Reshaping a nanobody against formylmethanofuran dehydrogenase

The target is formylmethanofuran dehydrogenase from Candidatus Methanollivieraceae, possibly a single domain of the enzyme. The site consists mostly of loops, with some helix and strand, and mixes acidic side chains with hydrophobic ones near the C-terminus.

Target sequence: MTFDLTIVTYEDRDIFREEDIFSESYIERAAVIELDEEEMKRYGVSEGENILLHNDDGEVVVKVKRSEEEGGGIGYMPRSPWSSILLSEETKGGILGYKHIKVNAKKTNAPVTDLKVLFK

Starting nanobody: QVQLVESGGGLVQAGGSLRLSCAASGRTSGIKAIGWFRQAPGKERDIVAAIFLPDGIIYYADSVKGRFTISRDNAKNTVYLQMNSLKPEDTAVYYCNAGINPHLEAGVINSWGQGTQVTVSS

A model of the two together, with the target as the first chain:
């Protein structure tokens, strides 16, 4: 099942300041998308499952976490290398670049995207 | 086809500074990150620093934190590595490489360049 989301990114002090972006601890905290319970039920996804996010600028697999924020068709992601993959190079330079990232999403059995694969 | 060319290496005394450049030419759309790597003789190539585009998320290896700074000049399609307080342990061939999403850029070749030698003498 494929569904549309608008991603709003936010800065999490611990995630933004973490310097070992390849550690399992960092990946577990940063490679996530937060959906409220209503969205999860609507799309048949559960906390802990992986979803593929895709748009014209990139694609990335992240893990679903429950959000305390309500928002139809909205997903929240911390600013991280994973959310950055979905941004175009033409949106660089700040707040406007994260405003609303439109994606298609679907549940997947693929693992969370390994950042080292980008360099190979 | 993107071409990455490293430059700026050289011989410097301990405590000195160098600035490395990674100049990109050719097709640069689709690059999601630029990483600096280094390889000393007999050792594996290790990541030193990376910048994730477009929003500028930066990574540094523990061994260089506080001494090295990665930066980008968008007008020149160039990424820099400013290396301060250099130590003999920093001696290596330094490489830059582009991080590319393979699902969207199947025709883009991401290959390692010749690198630039950095030698730090005591």
């Amino acid at each position: 099942m494929t569904f549309d989301l608008t991603i709003v990114t936010y800065e999490d002090r611990d995630i933004f300041r973490e310097e070992d972006i390849f550690s399992e601890s960092y990946i577990e905290r940063a490679a996530v998308i937060e959906l409220d319970e209503e969205e999860m039920k609507r799309y048949g996804v559960s906390e802990g499952e992986n979803i593929l996010l895709h748009n014209d600028d990139g694609e990335v697999v992240v893990k679903v976490k429950r959000s305390e924020e309500e928002g139809g068709g909205i997903g929240y992601m911390p600013r991280s290398p994973w959310s950055s993959i979905l941004l175009s190079e033409e949106t660089k330079g700040g707040i406007l670049g994260y405003k609303h990232i439109k994606v298609n999403a679907k549940k997947t059995n693929a693992p969370v995207t390994d950042l080292k694969v980008l360099f190979k | 086809q993107v071409q990455l060319v490293e430059s700026g290496g050289g011989l410097v005394q301990a405590g000195g500074s160098l600035r490395l450049s990674c100049a990109a030419s050719g097709r640069t759309s689709g690059i999601k990150a630029i990483g600096w790597f280094r390889q000393a003789p007999g050792k594996e190539r290790d990541i030193v620093a990376a910048i994730f585009l477009p929003d500028g998320i930066i990574y540094y290896a523990d061994s260089v934190k506080g001494r090295f700074t990665i930066s980008r000049d968008n007008a020149k399609n160039t990424v820099y590595l400013q290396m301060n307080s250099l130590k003999p342990e920093d001696t290596a061939v330094y490489y830059c490489n582009a991080g590319i999403n393979p699902h969207l850029e199947a025709g883009v070749i991401n290959s390692w360049g010749q690198g630039t030698q950095v030698t730090v003498s005591s």

Numbering runs sequentially along each chain, not by an antibody scheme. All structures and outcomes here come from computational prediction, not measurement.

At the outset, the nanobody's Lys32 in CDR1 hydrogen-bonds to the backbone of target Asp57, Ile85 and Leu87. CDR2 spans target residues 20–22 and 79–89, while CDR3 reaches target Glu59, Leu118 and Phe119. Each variant is built on and compared with the incumbent, the best design so far. Mutations are always in the nanobody.

1. The first variant combines I31R and A33R in CDR1 with Y59M in CDR2. Ile31 grazes target Glu89, Ala33 rests on target Phe119, and Tyr59 covers target Asp20, Ile21 and Phe22. It ranks lower. Arg33 reaches the backbone of target Leu118, but Met59 misses target Asp20, and the Lys65 salt bridge to target Glu19 disappears. Methionine may cover this loop less well than a flat ring.

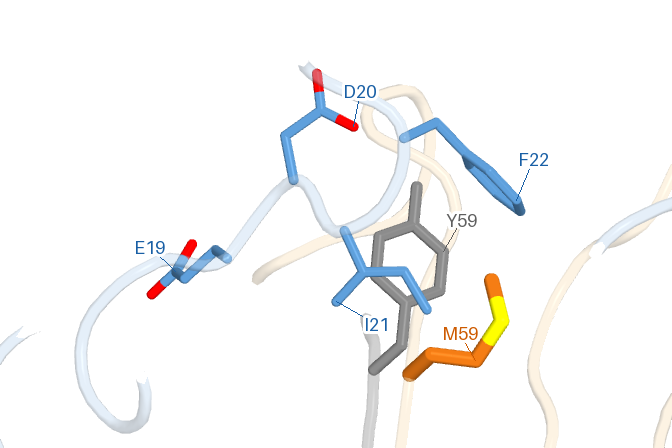
Y59M beside target Glu19 to Phe22, with the old side chain gray, the new one orange and target residues blue. Only one of the repeated predictions is pictured each time, with dashes for its possible hydrogen bonds; the description keeps to bonds found in a majority of the models.

2. G30H in CDR1 joins G99Q and L104F in CDR3. Gly30 has no stable contact, Gly99 skims target Leu118 and Phe119, and Leu104 lies against target Asp57. The result ranks below the incumbent. Gln99 meets target Leu118 and Phe104 meets target Glu59, but Ile100 loses its backbone hydrogen bond to that leucine, suggesting that the added bulk displaces CDR3.

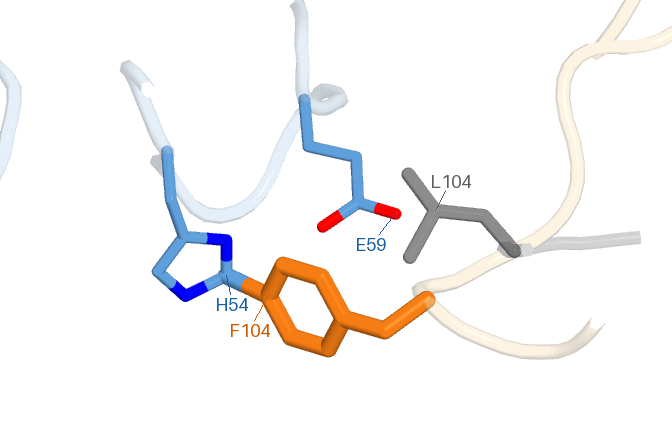
L104F near target His54 and Glu59, with the old binder laid onto the new pose.

3. I34V, P54K and V108F alter all three CDRs. Ile34 brushes target Phe119, Pro54 sits against target Leu87 and Glu89, and Val108 has no regular partner. This variant ranks higher and becomes the incumbent. Lys54 keeps the proline's contacts and adds a salt bridge to target Glu89, while Val34 and Phe108 gain nothing. Charge pairing is a plausible explanation, though the lysine is not tested alone.

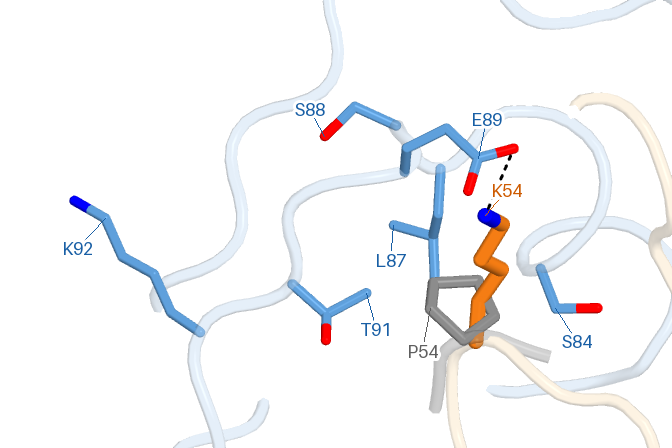
P54K among target Leu87, Glu89 and Thr91.

4. G35Y replaces a CDR1 glycine at the edge of target Phe119, and Y59N removes the ring covering target residues 20–22. The pair ranks far lower. Asn59 hydrogen-bonds to the backbone of target Glu19 and Ile21, but the nanobody docks differently and Tyr35 finds no lasting contact. Crowding at 35 or loss of the ring at 59 could be responsible.

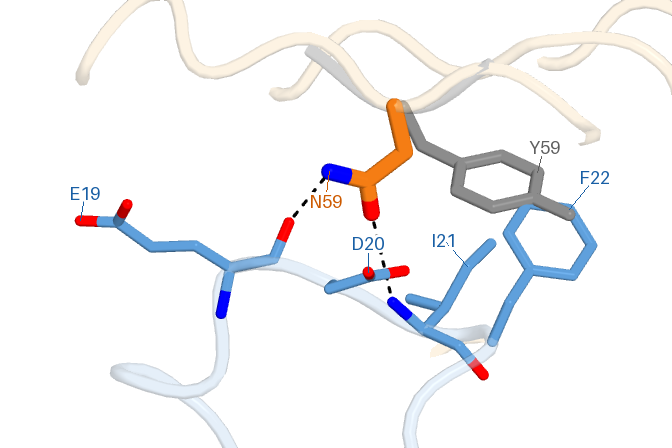
Y59N beside target Glu19 to Phe22, with the old binder laid onto the new pose.

5. Next come K32S, I57Y and A98V. Lys32 bonds to the target backbone, Ile57 lies across target Arg79, Ser80 and Pro81, and Ala98 lightly touches target Leu118 and Phe119. The ranking falls sharply, and no reliable binding mode emerges. Serine is probably too short to reach the backbone carbonyls as lysine does, although either enlarged side chain could also interfere.

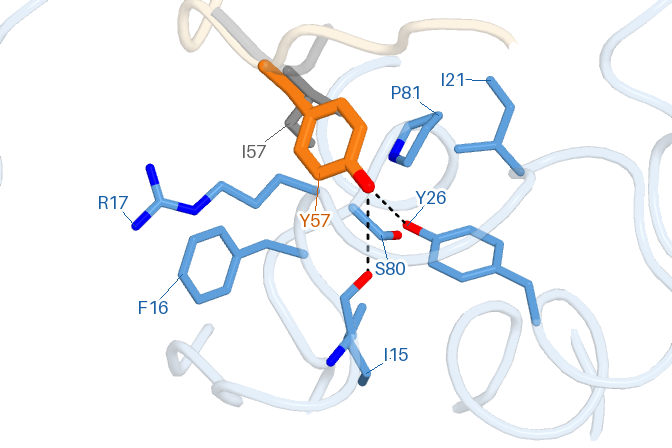
I57Y near target Ile21, Ser80 and Pro81.

6. G99L, I100V and A106S all fall in CDR3. Gly99 skims target Leu118 and Phe119, Ile100 makes a backbone hydrogen bond with target Leu118, and Ala106 has no steady partner. The variant ranks about level, so the incumbent stays. In a shifted pose, Leu99 packs against target Leu118 while Val100 loses contact, and these changes may cancel.

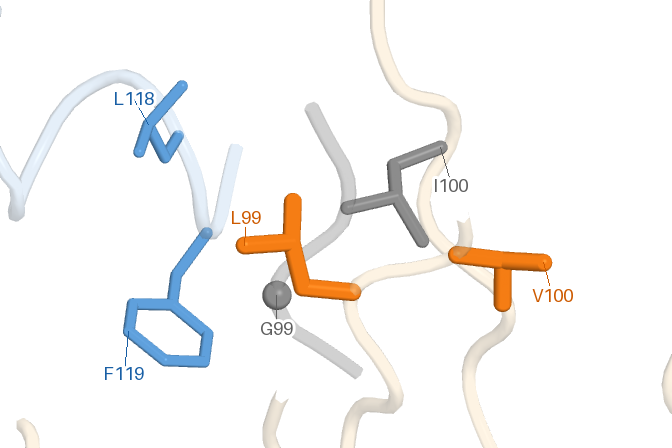
G99L and I100V beside target Leu118 and Phe119.

7. This variant carries G35A, D55P and L104D. Gly35 borders target Phe119, Asp55 forms a salt bridge and backbone hydrogen bond with target Arg79 and touches target Leu87, and Leu104 grazes target residues 56–58. It ranks much lower. Ala35 reaches target Phe119, but Pro55 merely leans on the arginine, and Asp104 loses contact. Proline has neither a charge nor a backbone NH, which likely costs CDR2 its polar hold.

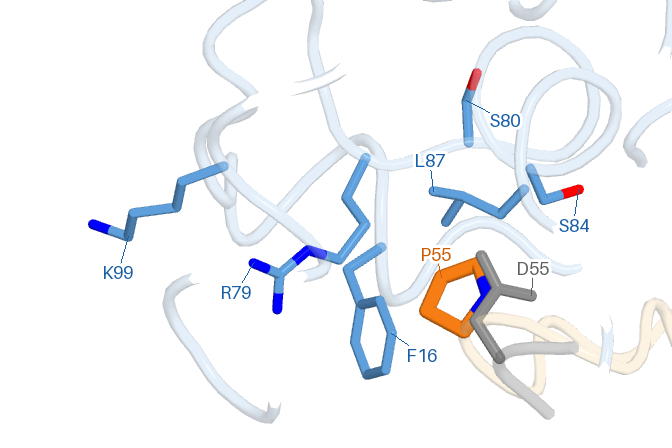
D55P near target Arg79, Ser84 and Leu87.

8. A50E and Y59L change CDR2, where Ala50 just reaches target Phe119 and Tyr59 covers target residues 20–22. Together they rank far below the incumbent, and the complex cannot be placed with confidence. A carboxylate beside a phenyl ring may be costly to bury, and leucine offers less surface than tyrosine.

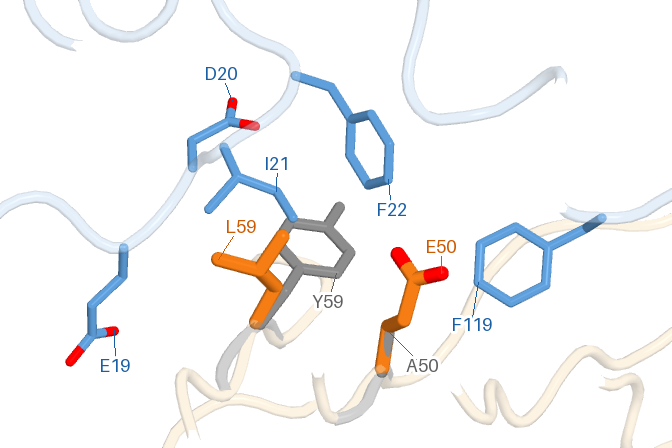
Y59L and A50E near target Glu19 to Phe22 and Phe119, with the variant laid onto the earlier design's pose.

9. K54Q, I57V and G99F replace the lysine paired with target Glu89, the isoleucine on target residues 79–81 and the glycine near target Leu118. A large drop in rank follows. The pose shifts, Phe99 meets target Leu118, and Val57 no longer reaches target Arg79. The salt bridges from both 54 and 55 vanish, so a loosened CDR2 is a likely cause.

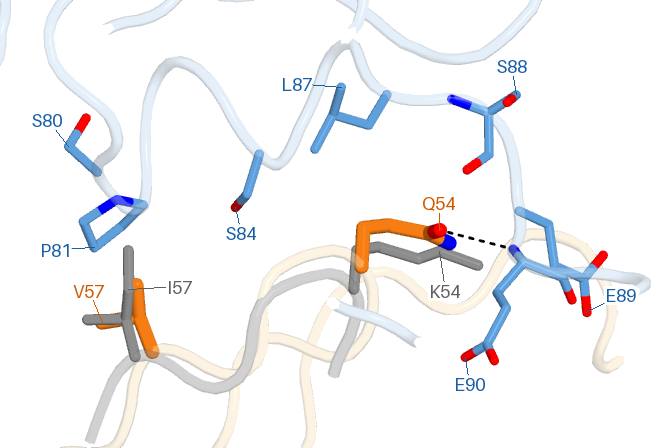
K54Q and I57V near target Ser80, Pro81, Leu87 and Glu89.

10. Here K54Q accompanies A33T and A98S. Lys54 contacts target Leu87 and Glu89, Ala33 rests on target Phe119, and Ala98 grazes target Leu118 and Phe119. The combination ranks lower. Thr33 holds its contact, but Ser98 loses touch and Gln54 keeps only the leucine. This again suggests a preference for lysine at 54, without isolating it.

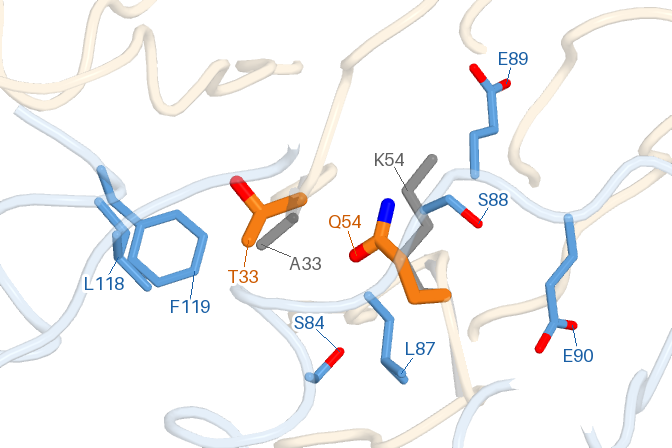
K54Q and A33T with target Leu87, Glu89, Leu118 and Phe119.

11. D55E lengthens the acid paired with target Arg79, while L104Q and N110D alter CDR3 residues that brush target residues 56–58 and Lys120, respectively. The incumbent again ranks higher than the variant. Glu55 touches target Arg79, Ser84 and Leu87 but forms no salt bridge, and Asp110 loses contact. Side-chain length seems to matter at 55 even when the charge is kept.

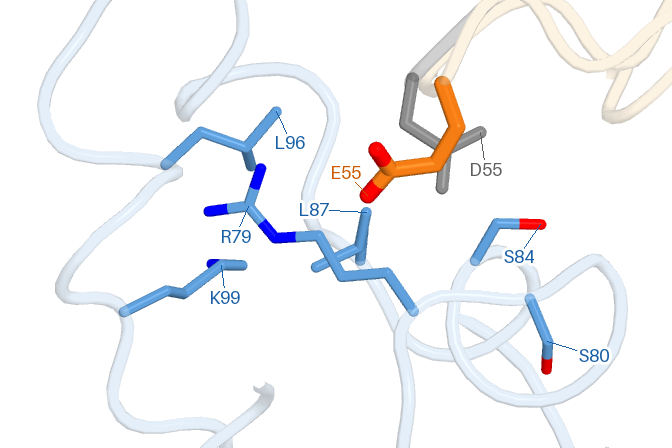
D55E near target Arg79, Ser84 and Leu87.

12. I100V and H103S shorten two CDR3 residues. Ile100 bonds through its backbone to target Leu118, and His103 lies against target His54 and Glu59. This pair ranks lower. Val100 disengages and Ser103 only grazes the glutamate. New contacts from Leu104 and Phe108 apparently do not compensate.

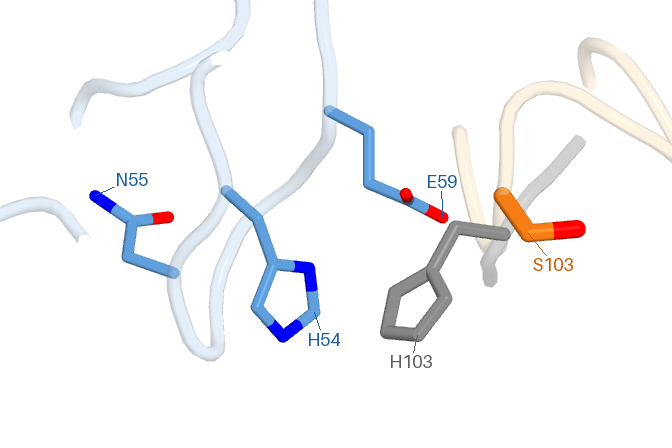
H103S near target His54 and Glu59.

13. In CDR1, S29G and G35P replace residues in marginal contact with target Glu89 and Phe119, respectively. The variant ranks far lower. Pro35 packs against the phenylalanine, but Lys32 loses its packing on target Ile85 and Asp55 its salt bridge to target Arg79. Position 35 may tolerate little beyond glycine without disturbing the fold.

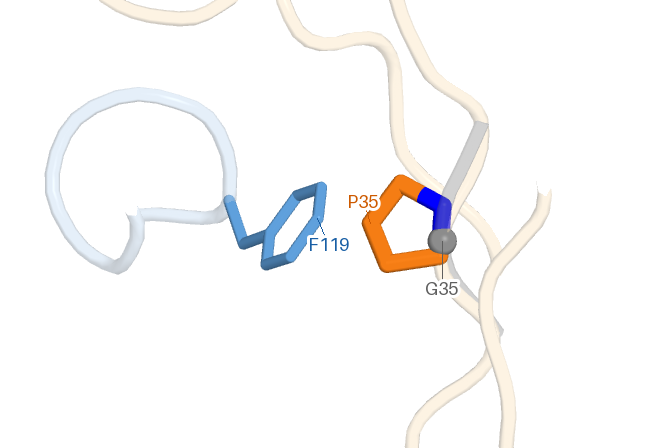
G35P beside target Phe119.

14. G30S, N101F and H103S come together. Gly30 grazes target Glu89, Asn101 touches target Gly58 and hydrogen-bonds to the backbone of target Glu59, and His103 contacts target His54 and Glu59. The variant ranks higher, and all three mutations carry forward. Phe101 spreads over target residues 57–59, and Gly99 takes over the backbone bond to target Leu118. Neither serine makes steady contact, and H103S also appears in the lower-ranked variant 12, so the ring is the likeliest contributor.

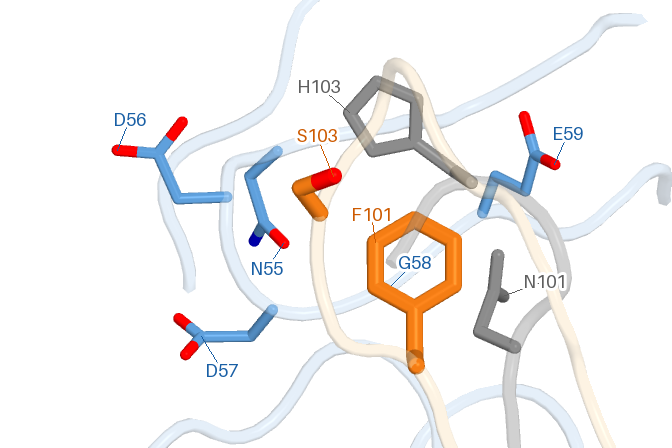
N101F and H103S beside target Asn55 to Glu59, with the old binder laid onto the new pose.

15. F52L and K54D in CDR2 join G107V in CDR3. Phe52 contacts target Ile21, Pro81 and Leu118, Lys54 now touches target Leu87 and bonds through its backbone to target Thr91, and Gly107 grazes target Glu59. The rank drops steeply, with no dependable docking. Leucine may underfill the hydrophobic patch, and Asp54 could be repelled by target Glu89 and Glu90.

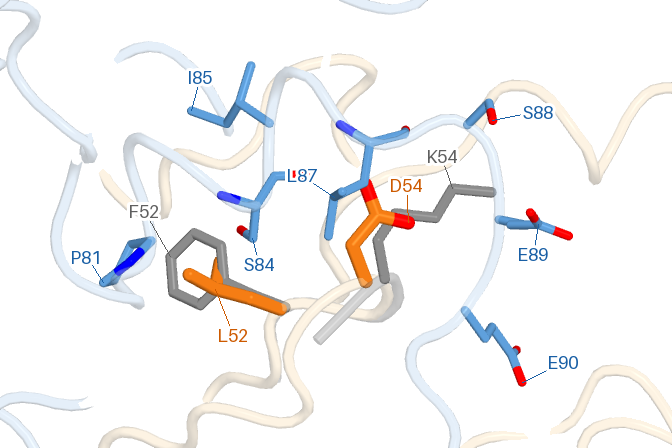
K54D and F52L near target Pro81, Leu87, Glu89 and Glu90, with the variant laid onto the earlier design's pose.

16. The mutations here are L53D, L104I and N110H. Leu53 brushes target Glu90, Leu104 rests on target His54, and Asn110 now touches target Phe119 and hydrogen-bonds to the backbone of target Leu118 and Lys120. This design ranks much lower. His110 loses those bonds, and Ile104 disengages. Asp53 sits near target Glu89, and repulsion may explain why framework Arg72 and Asn74 release target Glu90.

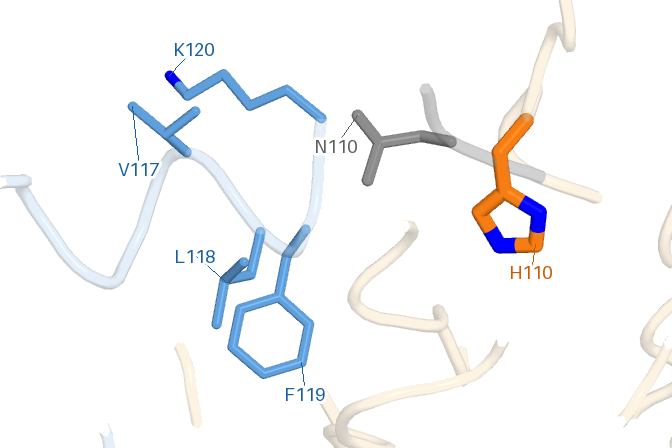
N110H beside target Val117 to Lys120.

17. G99L is paired with L104P. Gly99 makes a backbone bond to target Leu118, and Leu104 contacts target His54. The pair ranks higher and replaces the incumbent. Leu99 trades that bond for packing against target Leu118 and Phe119, and Pro104 meets target Asp56. Hydrophobic burial and a stiffer loop may both help. Since G99L brings no net gain in variant 6, any benefit probably depends on its neighbors.

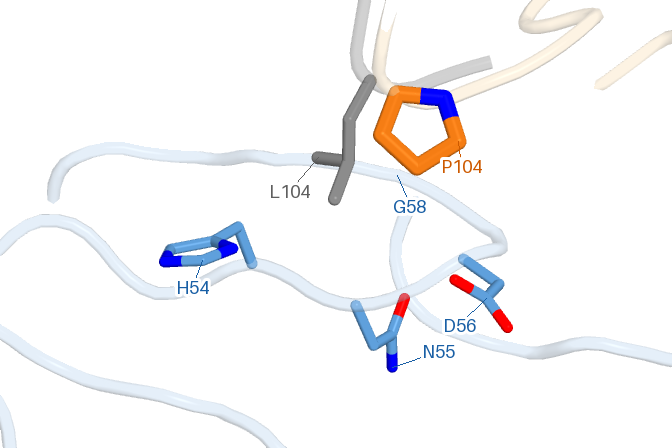
L104P near target His54 to Asp56 and Gly58.

18. G56D changes a CDR2 glycine that grazes target Arg79, while I100V and P102N change CDR3 residues with no stable contacts. The ranking is essentially unchanged, and the incumbent stands. Asp56 forms no salt bridge, and Val100 and Asn102 stay unengaged. Leu99 loses target Phe119 and Pro104 loses target Asp56, at no evident cost.

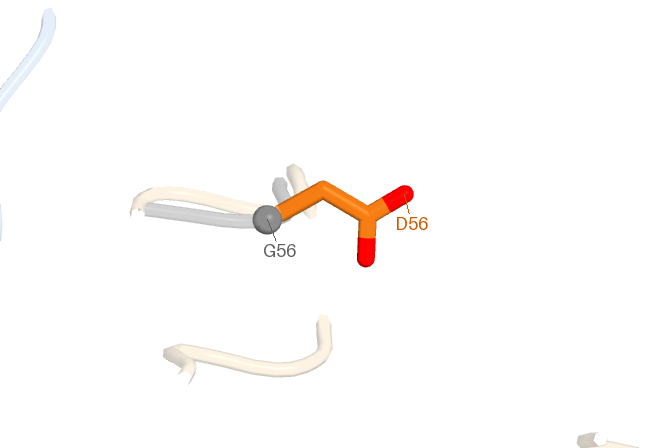
G56D, with no target residue close enough to be drawn.

The best design is variant 17, which carries G30S, I34V, P54K, G99L, N101F, H103S, L104P and V108F. It ranks far higher than the starting nanobody, and its interface is predicted with confidence.

Final sequence: QVQLVESGGGLVQAGGSLRLSCAASGRTSSIKAVGWFRQAPGKERDIVAAIFLKDGIIYYADSVKGRFTISRDNAKNTVYLQMNSLKPEDTAVYYCNALIFPSPEAGFINSWGQGTQVTVSS

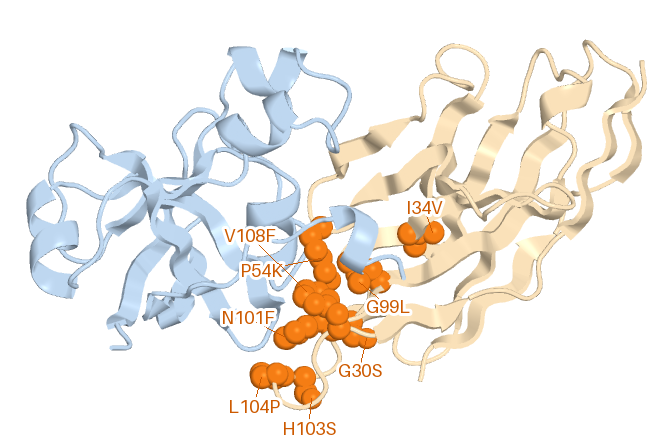
The final complex, with the target pale blue, the nanobody pale orange and side chains that differ from the start as orange spheres.

Because the mutations come in groups, preferences at single positions remain inferences. The predictions favor a hydrophobic surround for target Leu118 and Phe119, built from the nanobody's Ala33, Phe37, Phe52, Leu99 and Phe108, with Asn110 and Trp112 bonding to the target's C-terminal backbone. They favor aromatic rings over target loops: Tyr59 on residues 20–22 and Phe101 on residues 56–59. The preferred polar partners are Lys32 for the target backbone, a short acid at 55 for target Arg79, and Lys54 and Arg72 beside target Glu89 and Glu90, with Ile57 kept against target residues 79–81.

The predictions argue against acids at nanobody positions 50, 53 and 54, enlarging Gly35 or Ala33, and giving up the rings at 52 and 59 or the lysine at 32.